The target is an ArsR family transcriptional regulator from Actinomycetes.

Target sequence: MGHRAEPEHTDPADVPIQTALAALADPVRLQLVRELASADDWERACGTFNVPVGKAGLSHHFAVLRTAGLLEQRDKGPKRVNRLRRPEFEARFPGLLSLVLRDA

Starting nanobody, numbered sequentially along its chain: EVQLVESGGGLVQPGGSLRLSCAASGRTLSLYYMGWFRQAPGQEREFVALILWKGSSTDYSDSAKGRFTISRDNAKNTVYLQMNSLKPEDTGVYFCAAVTVSRDAKFYWGQGTQVTVSS

Backbone model:
């Protein structure tokens, strides 16, 4: 466990619209996205989110968000930090993220 | 499981109007989004309009803004797309779409209805 694999990411330009819509249709993922949207890039580590799921469930939600082109993760020492890929996602799906966040 | 049935497509002259309907049936209490997408031959499906099933929020593609209006009738589990000022580039198969609330969210497509805008 001293060496962990880098997370896999999907380029937002390659994301099908159905994948994006499904990723944004879950209360936990919407909360994650909302918290990321209100933070600076790379400010939030994985354990800092206020969501009602355990570590395995959170890992699943992160994977869904990465596959949808919404989330970028990187390792910073012992922590894994997060960025909402808002510019890239908005370029791929204009208005979609704003719509979802507006009803939060 | 949700099933979607589109209707209202057809042939129309430029500048004309069409109203598409999509009726949802099955486990509709879990509906979260409904919307419209379209696909021209050789192209990917493109977003046209989206409506949250609860609340009043809507969104449109740049090409649809000002010309198309999405609306819904919750009593009939039906979403509508009013298309005005139609152009030849609006030609394509229009798909109704729905997304349900779940941990792994389910996405449903209708079979599509053809819209052809030509002289």

The structures and binding effects described here may be reasonable, but all are computed and none is measured.

## Mutant 1: F107P

Problem: The starting nanobody is the first reference. What happens when F107P replaces a phenylalanine in its CDR3 loop with proline?

Solution: The modelled interface deteriorates, and the change is dropped. Neither design is placed reliably on the target, so contacts cannot explain why. Proline removes an aromatic ring and restricts the backbone, and either could matter.

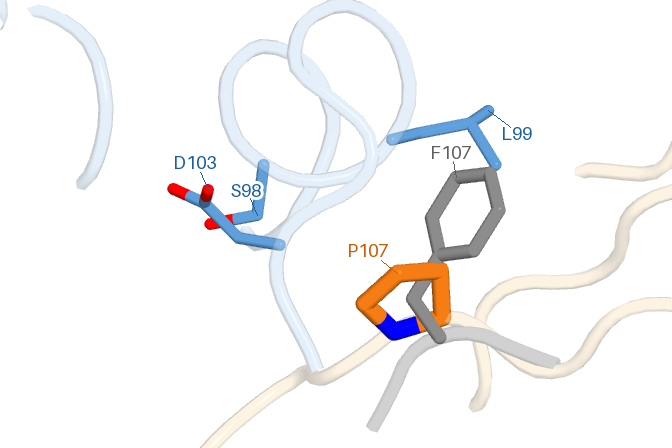
F107P near target S98, L99 and D103, with the old binder laid onto the new pose; the old side chain is gray, the new one orange and target residues blue. In every panel, a dashed line is a polar contact in that particular model; a bond that most other predictions lack is treated as absent in the text.

## Mutant 2: F107L

Problem: Can leucine, another hydrophobic residue, stand in at the same position through F107L?

Solution: This mutant is expected to be a weaker binder, so F107 stays. The pose is still uncertain, but the result suggests that hydrophobicity alone is not enough here.

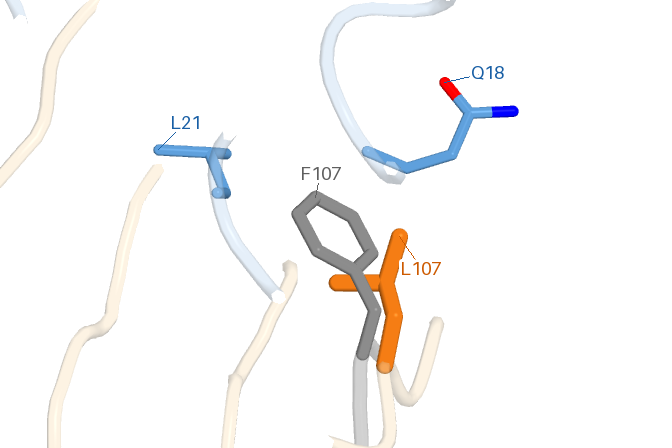
F107L beside target Q18 and L21.

## Mutant 3: S57T

Problem: S57T keeps a hydroxyl in CDR2 and adds a methyl group. Does so small a change register?

Solution: It does: the modelled interface deteriorates, and serine is retained. Space may be tight here, though there is no dependable structure to confirm it.

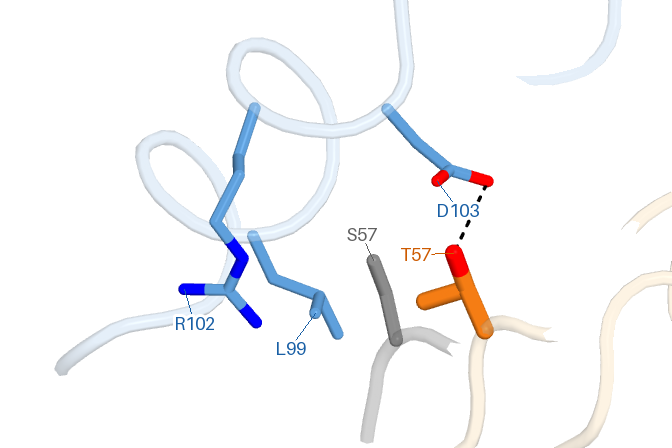
S57T with target L99, R102 and D103.

## Mutant 4: V99Q

Problem: How does the nanobody respond to V99Q, which puts a longer, polar side chain at the start of CDR3?

Solution: Weaker binding is predicted, and the reference keeps V99. A compact nonpolar group may suit this position, but neither pose is certain enough to show how.

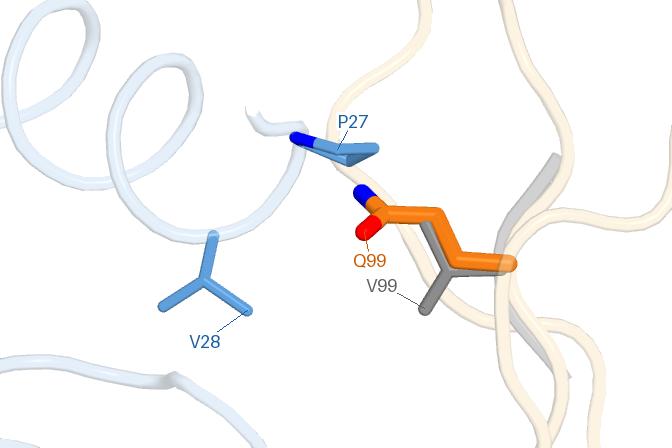
V99Q near target P27 and V28, with the old binder laid onto the new pose.

## Mutant 5: F107K

Problem: What if F107K exchanges the CDR3 ring for a flexible, positively charged chain?

Solution: The modelled interface deteriorates, and lysine is set aside. There are no trustworthy contacts to compare, but three very different replacements now point to a preference for phenylalanine.

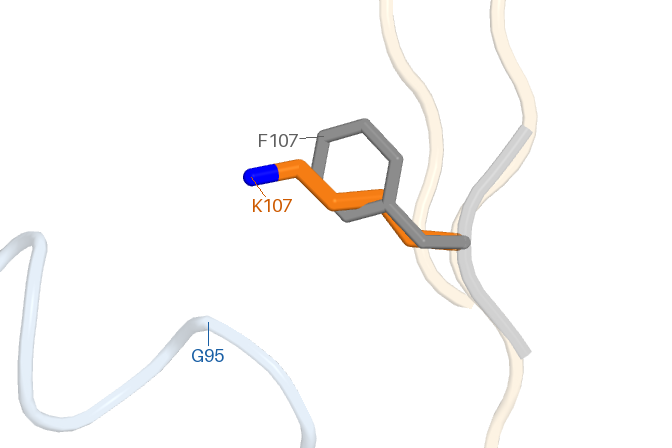
F107K near target G95, with the old binder laid onto the new pose.

## Mutant 6: L52N and D104L

Problem: L52N makes CDR2 more polar, while D104L removes a negative charge from CDR3. What is their joint effect?

Solution: The pair is expected to give a weaker binder, and neither is kept. With the pose unresolved and both changes made together, the cost cannot be assigned to either.

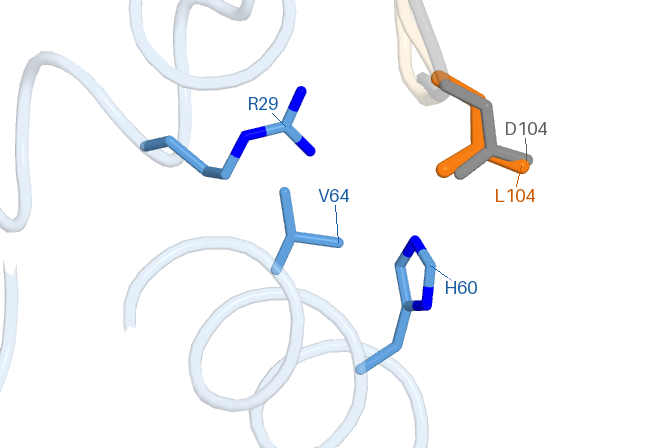
D104L with target R29, H60 and V64.

## Mutant 7: Y33R

Problem: What follows when Y33R swaps an aromatic CDR1 residue for arginine?

Solution: The modelled interface deteriorates, so Y33 remains. Losing the ring or adding the charge could be responsible; the uncertain poses leave this open.

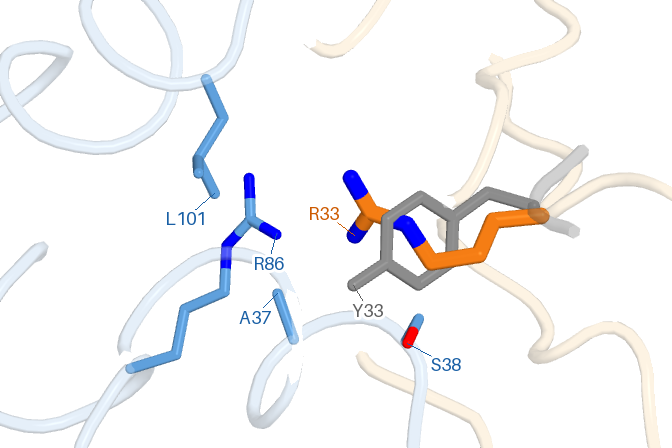
Y33R near target A37, S38, R86 and L101, with the old binder laid onto the new pose.

## Mutant 8: R103Y

Problem: R103Y makes the opposite swap in CDR3. How does it compare with the reference?

Solution: Predicted binding is about the same, and R103 stays. Its charge seems unimportant at this stage, when neither design has a settled position on the target.

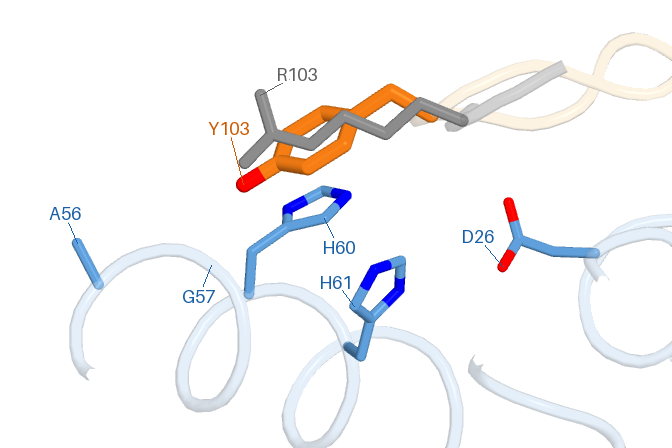
R103Y with target D26, G57, H60 and H61.

## Mutant 9: T58A

Problem: What does trimming a CDR2 threonine to alanine, T58A, do?

Solution: The modelled interface is essentially unchanged, and the reference stands. The pose remains doubtful, with no sign that this hydroxyl matters.

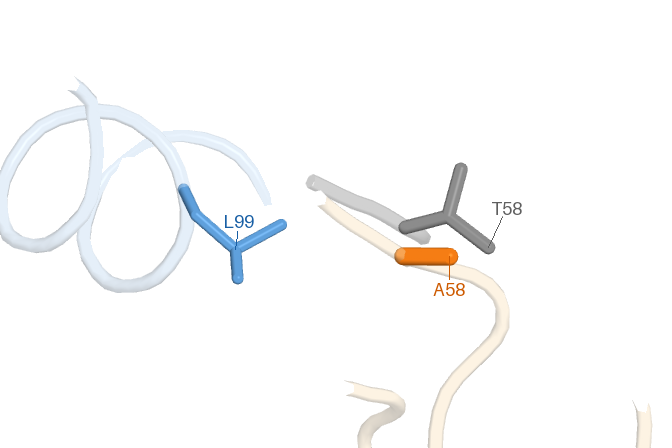
T58A near target L99.

## Mutant 10: S102G

Problem: S102G removes a side chain from the middle of CDR3. How does the nanobody fare?

Solution: The modelled interface improves, and this mutant becomes the reference. A well-defined pose emerges, in which the backbone of binder G102 hydrogen-bonds to the backbone of target A25 and to target R29. Glycine's small size and conformational freedom probably let the loop approach closely enough to make these bonds.

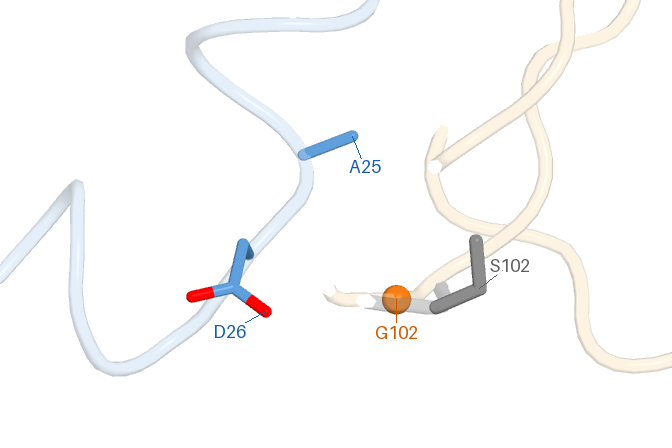
S102G beside target A25 and D26.

## Mutant 11: V99S and D104Y

Problem: With G102 in place, what comes of combining V99S and D104Y in the same loop?

Solution: A much weaker binder is expected, and both changes are discarded. In the reference, V99 rests against target L21 and D104 hydrogen-bonds to target H60; the mutant loses its defined pose. Serine offers leucine less nonpolar surface, and bulky tyrosine may not reproduce aspartate's bond, so either could be at fault.

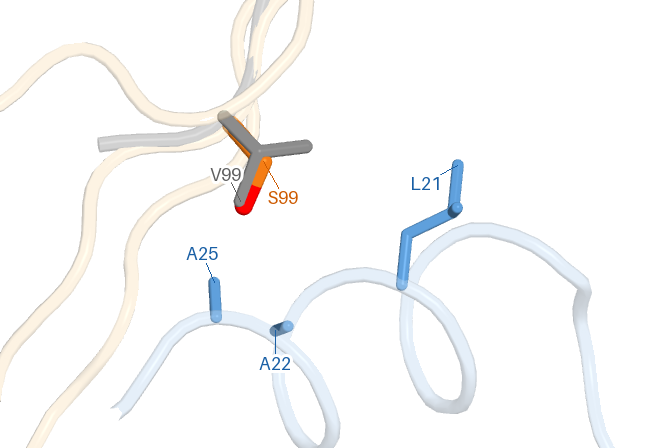
V99S near target L21, A22 and A25, with the mutant laid onto the earlier design's pose.

## Mutant 12: L50Q

Problem: L50Q gives CDR2 a polar side chain of roughly similar size. Does polarity matter here?

Solution: The modelled interface deteriorates sharply, so L50 is retained. This leucine lies against target L21, whereas the glutamine mutant cannot be placed with confidence. An amide is probably costly to bury on that hydrophobic patch.

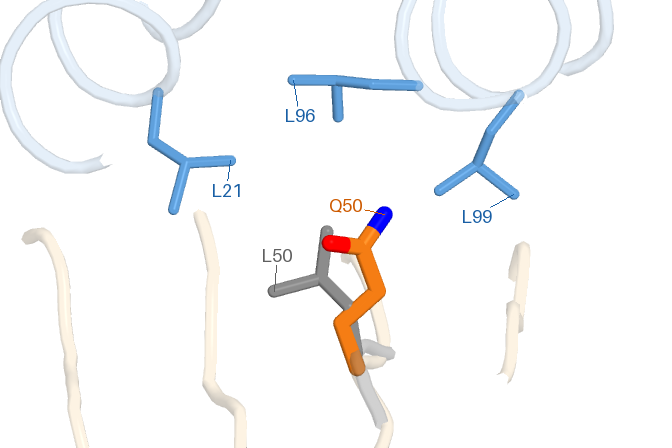
L50Q near target L21, L96 and L99, with the mutant laid onto the earlier design's pose.

## Mutant 13: S57Y

Problem: What happens when S57Y brings a large aromatic side chain into CDR2?

Solution: Binding is predicted to weaken, and the reference holds. Binder S57 sits against target L99 and D103, hydrogen-bonding to the aspartate through both side chain and backbone. With tyrosine, the pose becomes unreliable. Threonine and tyrosine both keep a hydroxyl, so serine's advantage may be its size.

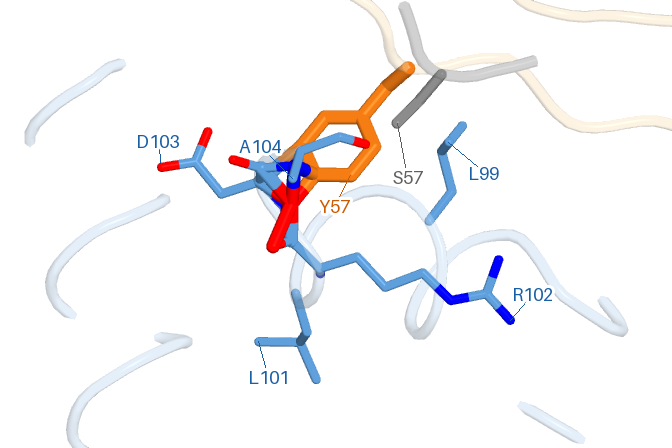
S57Y with target L99, R102 and D103.

## Mutant 14: D59Y

Problem: Two residues further along CDR2, D59Y replaces an aspartate with tyrosine. What is the effect?

Solution: The modelled interface improves greatly, and D59Y joins S102G in the reference. Binder D59 only grazes target P94, G95, L96 and L99. Y59 packs against P94 and L96 and hydrogen-bonds to the P94 backbone. A ring tipped with a hydroxyl plausibly suits this largely nonpolar surface better than a charge does.

Other contacts shift too. Binder F37 now meets target Q18, and binder Y33 gains a hydrogen bond to the backbone of target L21 while giving up packing against target L24 and V100. Binder Y32 loses its contact with target L30.

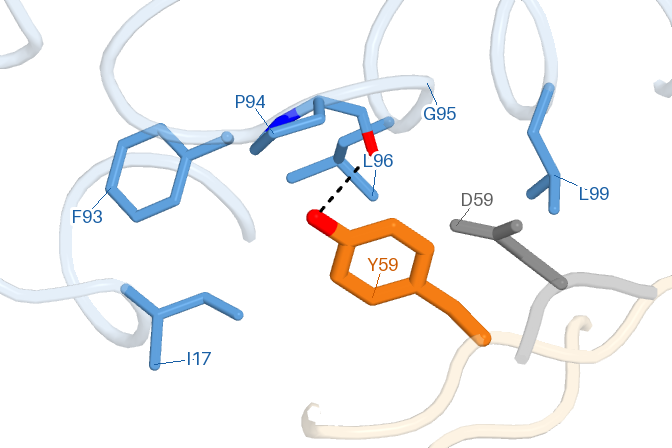
D59Y with target P94, G95, L96 and L99.

## Mutant 15: Y33F

Problem: Y33F removes only a hydroxyl from CDR1. How much difference does that make?

Solution: Expected binding hardly moves, and the reference keeps tyrosine. Binder Y33 packs against target L21 and hydrogen-bonds to the backbone of target L21 and L24. F33 forfeits those bonds but keeps the packing and also reaches target V100, which may compensate. Alongside Y33R, this suggests that the ring matters more than the hydroxyl.

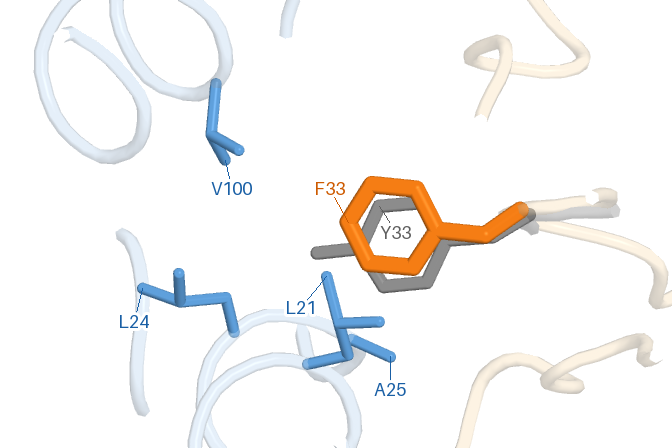
Y33F among target L21, L24, A25 and V100.

## Mutant 16: Y32F and V101R

Problem: Y32F removes the neighbouring CDR1 hydroxyl, and V101R adds a charge to CDR3. How does the pair perform?

Solution: This mutant is expected to be a stronger binder, and both changes enter the reference. Where binder Y32 packs against target A25 alone, F32 also engages target L24, L30 and A104. Binder V101 rests on target P27, whereas R101 merely brushes target A25. The contacts suggest that phenylalanine settles better into a nonpolar patch, but neither change is tested alone.

Elsewhere, binder S57 trades its backbone hydrogen bond to target D103 for packing against it. Binder Y33 loses its bond to target L24, and binder W109 its contact with target Q18.

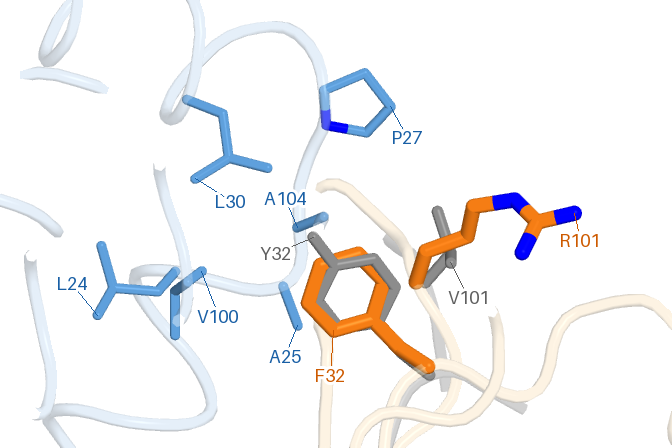
Y32F and V101R with target L24, A25, P27, L30 and A104.

## Mutant 17: T100V

Problem: T100V replaces a CDR3 hydroxyl with a methyl while preserving shape. What results?

Solution: The modelled interface holds about level, so the change is not adopted. Binder T100 has only glancing contact with target A25, and the valine that replaces it has no consistent partner on the target, which may explain the indifference. Binder Y59 picks up contact with target L99 without evident benefit.

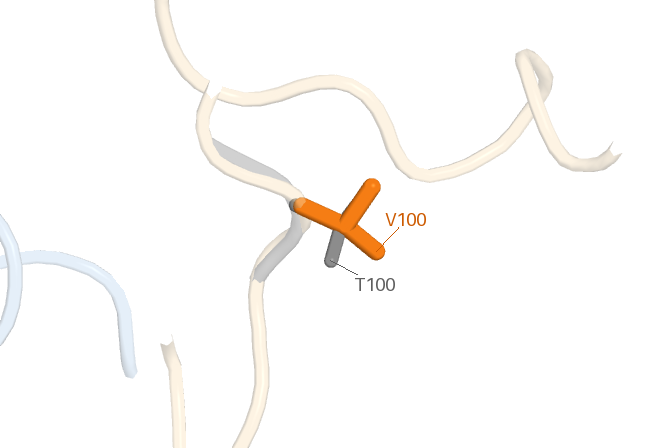
T100V, with no target residue close enough to be drawn.

## Mutant 18: F32Y and F107Y

Problem: F32Y restores a CDR1 hydroxyl, and F107Y adds one in CDR3. What do they do together?

Solution: The modelled interface deteriorates severely, and both phenylalanines stay. In the reference, F32 contacts target L24, A25, L30 and A104, while F107 lies against target Q18 and L21. The mutant has no reliable pose, perhaps because hydroxyls are hard to bury at these sites. Earlier references hold a pose with Y32, which casts suspicion on F107Y without isolating it.

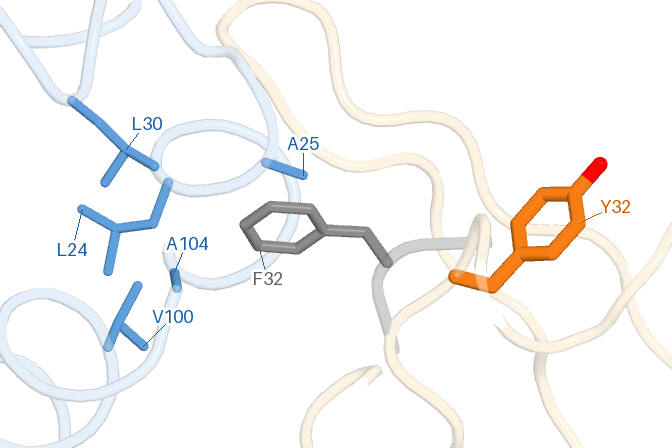
F32Y near target L24, A25, L30, V100 and A104, with the mutant laid onto the earlier design's pose.

## The resulting design

The best design carries Y32F, D59Y, V101R and S102G. It has a confidently modelled interface and is expected to be a much stronger binder than the starting nanobody.

Final sequence: EVQLVESGGGLVQPGGSLRLSCAASGRTLSLFYMGWFRQAPGQEREFVALILWKGSSTYYSDSAKGRFTISRDNAKNTVYLQMNSLKPEDTGVYFCAAVTRGRDAKFYWGQGTQVTVSS

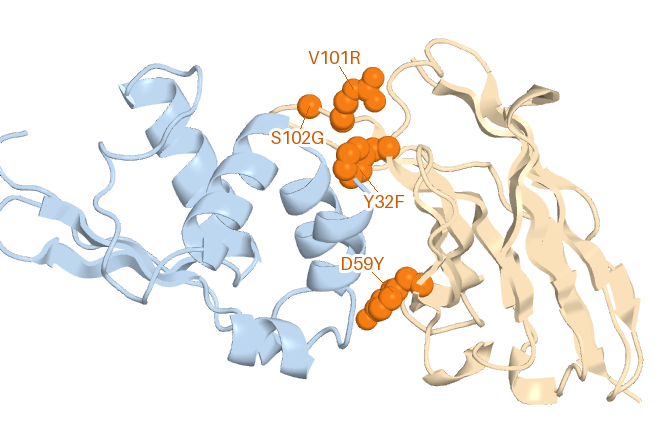
The whole final complex, with the target pale blue, the binder pale orange and side chains that differ from the start as orange spheres.

## What this target wants

The predictions favor hydrophobic cover for the target helix running from I17 to A25. Binder Y33, L50 and F107 gather around target L21, framework residues F37 and F47 meet target I17, and binder F32 reaches target L24 and L30. Phenylalanine is the preferred residue tried at 107, while 33 accepts phenylalanine or tyrosine.

In CDR2, they favor tyrosine at 59, against target P94 to L96, and a small serine at 57, which joins binder L52 against target L99 and D103. In CDR3, the favored contacts are largely polar: glycine at 102 bonds to target A25 and R29, the backbone of binder R103 to target D26, R29 and H60, and binder D104 to target H60.

The predictions argue against enlarging binder S57, placing arginine at 33, or putting polar residues at 50 and probably 99, both of which can contact target L21.